Minibinder variants against small nuclear ribonucleoprotein E

A site built from a helix and the strands beside it poses a mixed chemical problem. On this face of eukaryotic small nuclear ribonucleoprotein E, aromatic and aliphatic side chains lie among amides and charged groups, and a binder has to cover the greasy surface without leaving polar atoms buried and unpaired. The binder here was a helical miniprotein of 92 residues. The structures and binding outcomes were all computational estimates, and none was measured.

Target sequence: MSGKKQQKVVIPPINLIFQYLQKQCKVYIWLYEQIDFRIEGKIRGFDEFMNVVVDEAYEISSKDGTRSEIGRILLKGDNITLISSLES

Starting binder: PSLKEEYLRRAKEIKKKAIEIAEKLKDPEIVKFLSEAFDFAIEKAESPEDARLLAGLVKALIKSNVKDEEIKRKLLELLEIFRKEVEEALSQ

Each variant was made from the incumbent, the best design up to that point, and compared with it. The first replacement was K59H, in binder helix 3. The starting design could not be placed reliably on the target, so Lys59 had no assignable contacts. Predicted affinity decreased, and the starting design remained the incumbent. The variant's placement was also uncertain, leaving no contacts to explain the result.

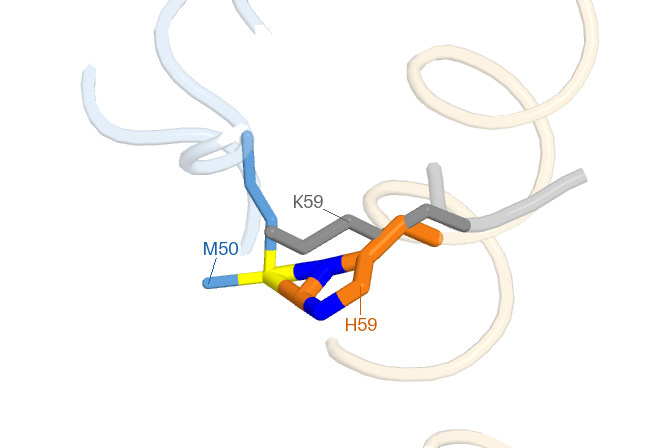
K59H near target Met50, with the old binder laid onto the new pose, the old side chain in gray, the new one in orange and target residues in blue. Throughout, dashed lines are the polar contacts of just the one model drawn; some don't hold up in repeat predictions, and the text doesn't count them.

L57T put a smaller, hydroxyl-bearing side chain into helix 3, in place of a leucine whose contacts were likewise unknown. Predicted affinity increased greatly, and this variant became the incumbent. The binder now had a well-defined position, with Thr57 against target Phe18 and Phe46. Its backbone hydrogen-bonded to the backbone of Phe46, and its side chain did so too. Threonine probably suited this spot because it was compact enough to let the helix approach the target strand and could satisfy a polar backbone group there.

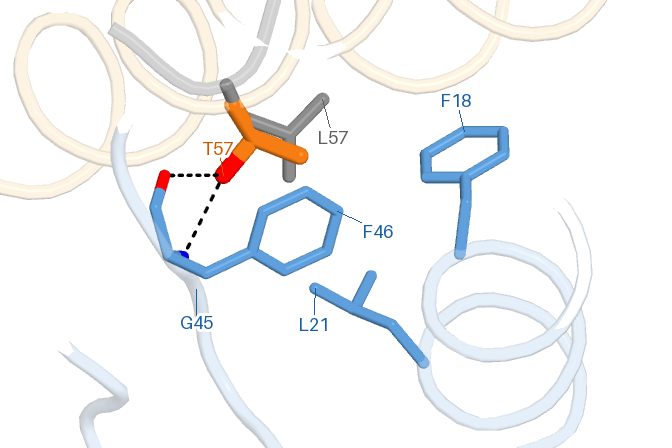
L57T with target Phe18, Leu21, Gly45 and Phe46.

T57F exchanged that threonine, with its packing and its hydrogen bonds to target Phe46, for an aromatic residue. A large decrease in predicted affinity followed, and Thr57 was kept. The complex no longer had a dependable arrangement. Loss of the hydroxyl and the bulk of the ring were both plausible causes.

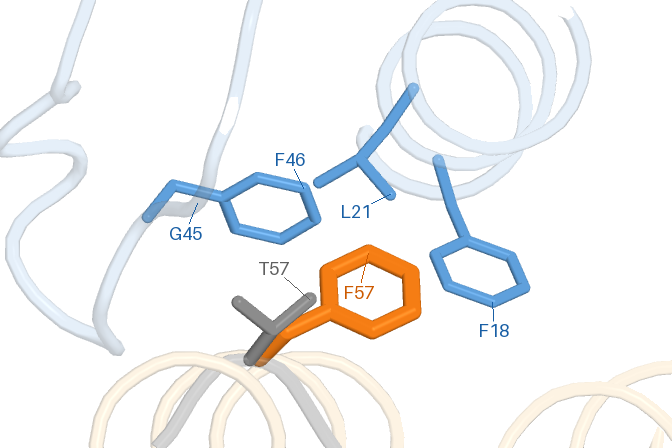
T57F laid onto the earlier design's pose, with target Phe18, Leu21, Gly45 and Phe46.

In binder helix 2, F40Y added a hydroxyl to a ring that rested on target Leu21 and Gln22. Predicted affinity increased, making F40Y/L57T the incumbent. Tyr40 touched the same residues, while a salt bridge appeared between binder Asp50 and target Arg44. A more polar ring may have suited the boundary between a leucine and a glutamine, or shifted the binder enough to favor the salt bridge. No hydrogen bond from the new hydroxyl to the target was seen.

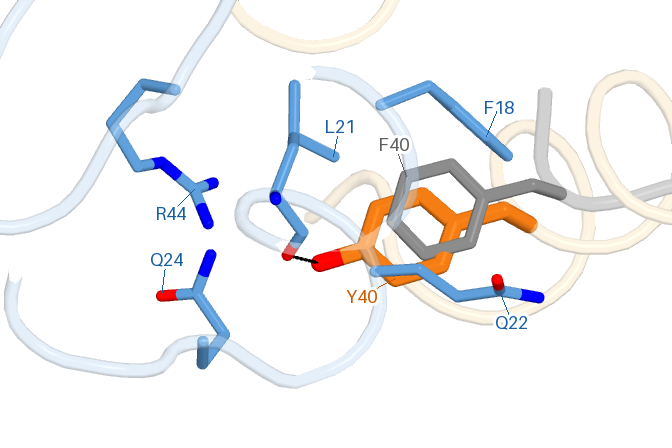
F40Y with target Phe18, Leu21, Gln22, Gln24 and Arg44.

F33L, also in helix 2, replaced a ring that lay against target Asn15 and Phe18. The result was an increase in predicted affinity, and F33L/F40Y/L57T became the incumbent. Leu33 touched only Phe18. Binder Leu53 also drew away from target Arg44 and Gly45, and binder Leu61 from target Phe46. Leucine may have fitted more easily beside Phe18, but these lost contacts did not themselves explain the gain.

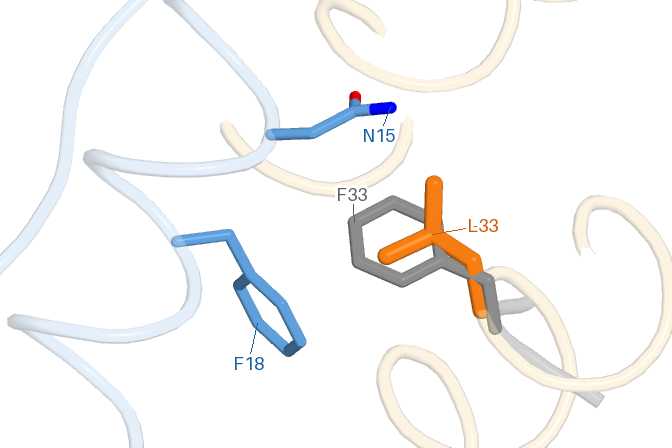
F33L with target Asn15 and Phe18.

A60F enlarged a helix 3 alanine that sat against target Phe46, Asp47 and Glu48. This decreased predicted affinity, so Ala60 stayed. The ring kept those neighbors and reached target Ile14, as did binder Ser64. However, binder Thr57 lost its packing on target Phe18 and its backbone-to-backbone bond with Phe46, and binder Lys63 no longer lay against target Glu48. The ring seemed to win its extra contact by levering the helix out of position.

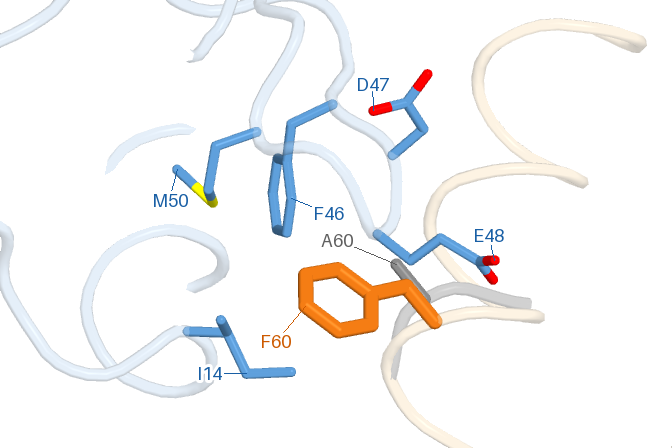
A60F with target Ile14, Phe46, Asp47, Glu48 and Met50.

L61K introduced a positive charge into helix 3, where Leu61 had covered target Ile14 and Phe18. Predicted affinity decreased sharply, and the replacement was dropped. No reliable binding geometry emerged. The likely cost was an ammonium group on a hydrophobic patch, where it would shed water without gaining a partner.

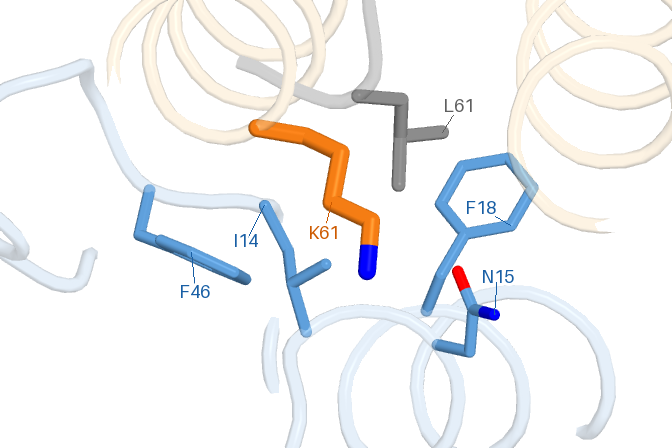
L61K with target Ile14, Asn15, Phe18 and Phe46.

L61Y offered the same target pair, Ile14 and Phe18, a phenol ring instead of leucine. The decrease in predicted affinity was large, and Leu61 remained. This variant could not be positioned with confidence either. A long, rigid side chain with a polar tip may have been a poor match for the space leucine filled.

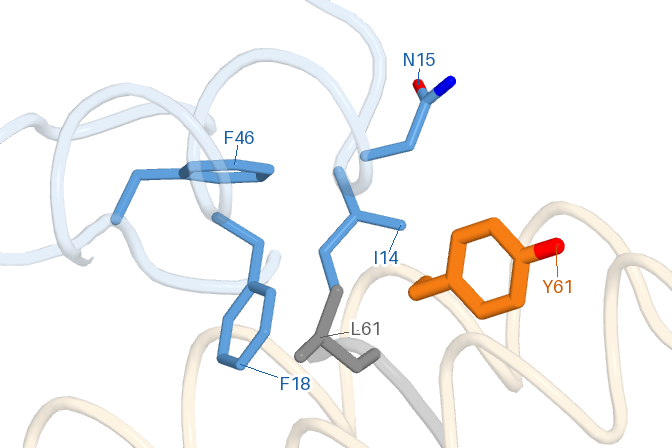
L61Y with target Ile14, Asn15, Phe18 and Phe46.

T57L restored the original leucine, now alongside binder Leu33 and Tyr40, in place of the threonine that touched target Phe18 and bonded to Phe46. Predicted affinity decreased, and the incumbent stood. Leu57 packed against target Phe18, Leu21 and Phe46 but made neither hydrogen bond. Binder Tyr40 gained contact with target Phe18, and binder Leu53 with target Arg44 and Gly45, while binder Leu54 left target Leu21. The added packing apparently did not repay the lost polar interactions.

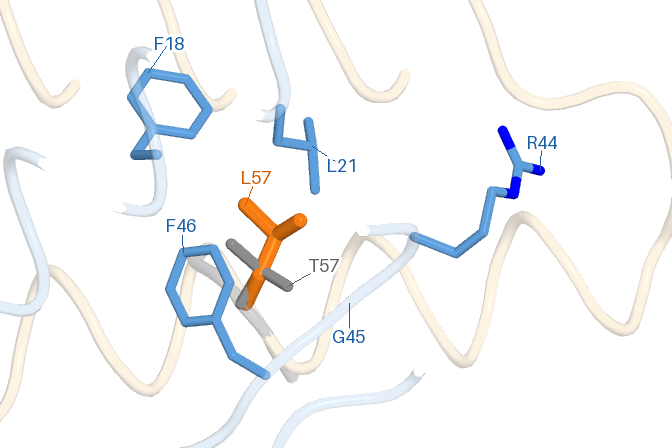
T57L with target Phe18, Leu21, Arg44, Gly45 and Phe46.

K63R changed a helix 3 lysine that both lay along target Glu48 and formed a salt bridge with it. Predicted affinity was essentially unchanged, and Lys63 was retained. Arg63 kept the salt bridge without the packing, and binder Leu61 picked up target Phe46. Either positive side chain seemed adequate opposite this carboxylate.

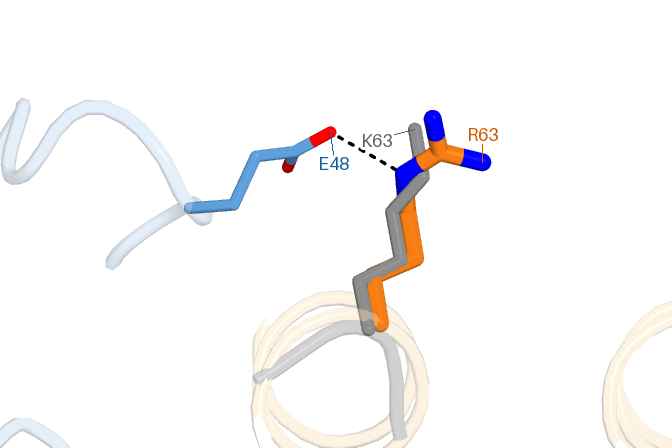
K63R with target Glu48.

T57F was then made in the F33L/F40Y/L57T incumbent, where Thr57 still met target Phe18 and hydrogen-bonded to Phe46. Predicted affinity decreased steeply, and threonine stayed. This time the contacts could be read: Phe57 touched target Phe18, Leu21 and Phe46 and preserved the backbone-to-backbone bond, but the side-chain bond was gone. Binder Glu36, Ala60 and Leu61 gained contacts with target Phe18, Ile14 and Asn15, respectively, while binder Leu54 lost target Leu21. The ring probably crowded Leu54 aside while offering the target backbone no polar partner.

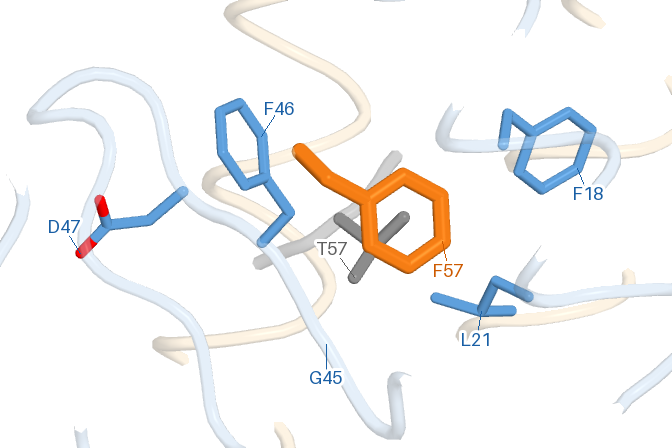
T57F with target Phe18, Leu21, Gly45, Phe46 and Asp47.

T57Y replaced the same threonine, beside target Phe18 and Phe46, with an aromatic residue carrying its own hydroxyl. It produced a large decrease in predicted affinity and was not carried forward. Tyr57 made the same contacts as Phe57, including the bond between backbones, and binder Leu54 again lost target Leu21. Its hydroxyl did not bond to target Phe46, presumably because it sat too far out from the helix to take the place of threonine's.

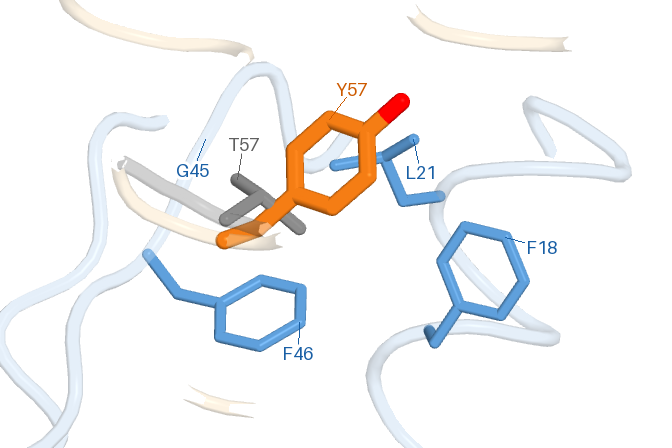
T57Y with target Phe18, Leu21, Gly45 and Phe46.

E49V removed a helix 3 carboxylate that formed a salt bridge with Arg72 in a target loop. There was little change in predicted affinity, and Glu49 was kept. Val49 made no consistent contact with the target, while binder Leu61 gained target Phe46. The salt bridge appeared to contribute little overall, as is common when water competes for both charges.

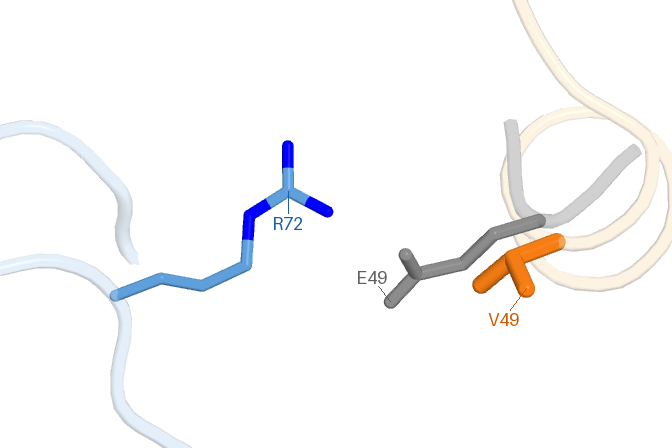
E49V with target Arg72.

L53A shortened the helix 3 leucine that rested on Val53 in a target strand. Predicted affinity decreased, leaving the incumbent in place. Binder Ala53 only grazed target Gly45 and Phe46. A methyl group was probably too short to cover the strand surface that leucine had reached.

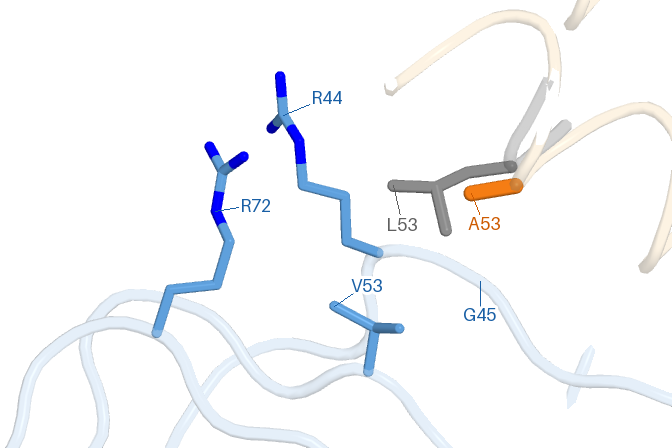
L53A with target Arg44, Gly45, Val53 and Arg72.

L61F put a purely hydrophobic ring where leucine contacted target Ile14 and Phe18. Predicted affinity decreased greatly, and Leu61 was retained. Phe61 touched target Asn15 and Phe18 but not Ile14, and binder Thr57 lost its backbone-to-backbone bond with target Phe46. Together with the lysine and tyrosine variants, this suggested that the position needed leucine's size and shape as well as its hydrophobicity.

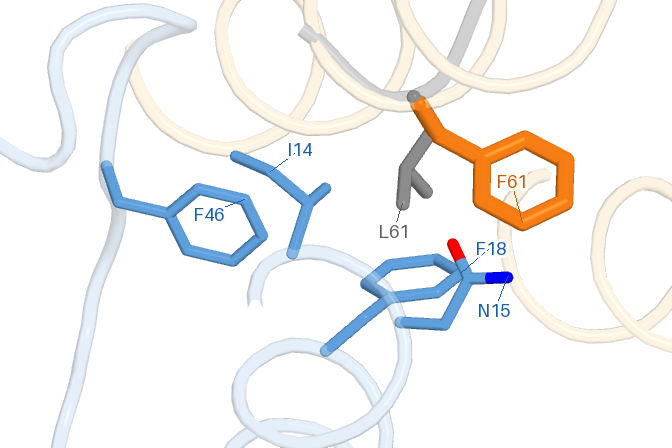
L61F with target Ile14, Asn15, Phe18 and Phe46.

In helix 2, E36N substituted a shorter, neutral amide for a glutamate that hydrogen-bonded to target Gln22. Predicted affinity held about level, and Glu36 stayed. Asn36 only brushed target Phe18 and Gln22, while binder Leu53 gained target Arg44 and Gly45, and binder Leu61 gained target Phe46. The hydrogen bond may have been worth little, or the packing elsewhere may have offset its loss.

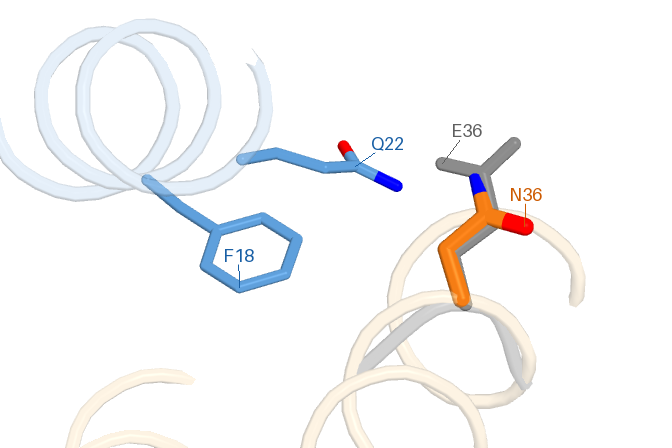
E36N with target Phe18 and Gln22.

A60Y placed a phenol ring where alanine met target Phe46, Asp47 and Glu48. The variant showed a decrease in predicted affinity and was set aside. Tyr60 kept those contacts and added target Ile14 and Met50, and binder Ser64 also reached Ile14. As with A60F, binder Thr57 lost its packing on target Phe18, and binder Lys63 its packing on target Glu48. Both rings seemed to disturb the close seating that alanine allowed.

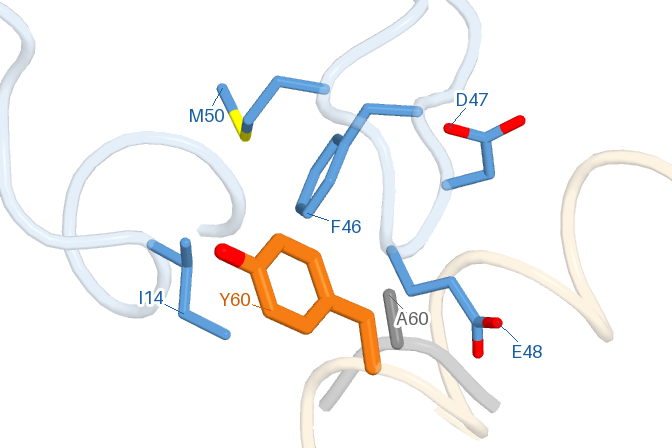
A60Y with target Ile14, Phe46, Asp47, Glu48 and Met50.

The best design overall was F33L/F40Y/L57T. Its predicted affinity was greatly increased over the start, and its interface was modelled with confidence.

Final binder: PSLKEEYLRRAKEIKKKAIEIAEKLKDPEIVKLLSEAFDYAIEKAESPEDARLLAGTVKALIKSNVKDEEIKRKLLELLEIFRKEVEEALSQ

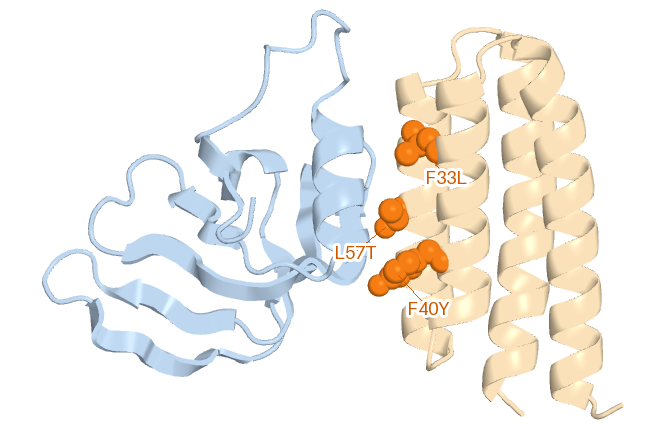
The whole final complex, with the target in pale blue, the binder in pale orange and the side chains changed by F33L/F40Y/L57T as orange spheres.

The predictions favored a binder whose helix 3 lay close against target Phe18 and the strand carrying Phe46. Binder position 57 did best with threonine, which was small and could hydrogen-bond to the target backbone. Around it, the preferred binder residues were a small alanine at 60, a leucine at 61 fitted against target Ile14 and Phe18, and a leucine at 53 long enough to reach target Val53. On binder helix 2, leucine was favored over phenylalanine at 33, beside target Phe18, and tyrosine over phenylalanine at 40, against target Leu21 and Gln22.

The polar contacts at binder positions 36, 49 and 63 each tolerated the one replacement tried. The predictions argued against leucine or an aromatic ring at 57, a ring at 60 or 61, a positive charge at 61, and shortening 53 to alanine. At this site, bulkier side chains often touched more of the target while predicted affinity decreased, so the models favored a close fit and a satisfied target backbone over added contact.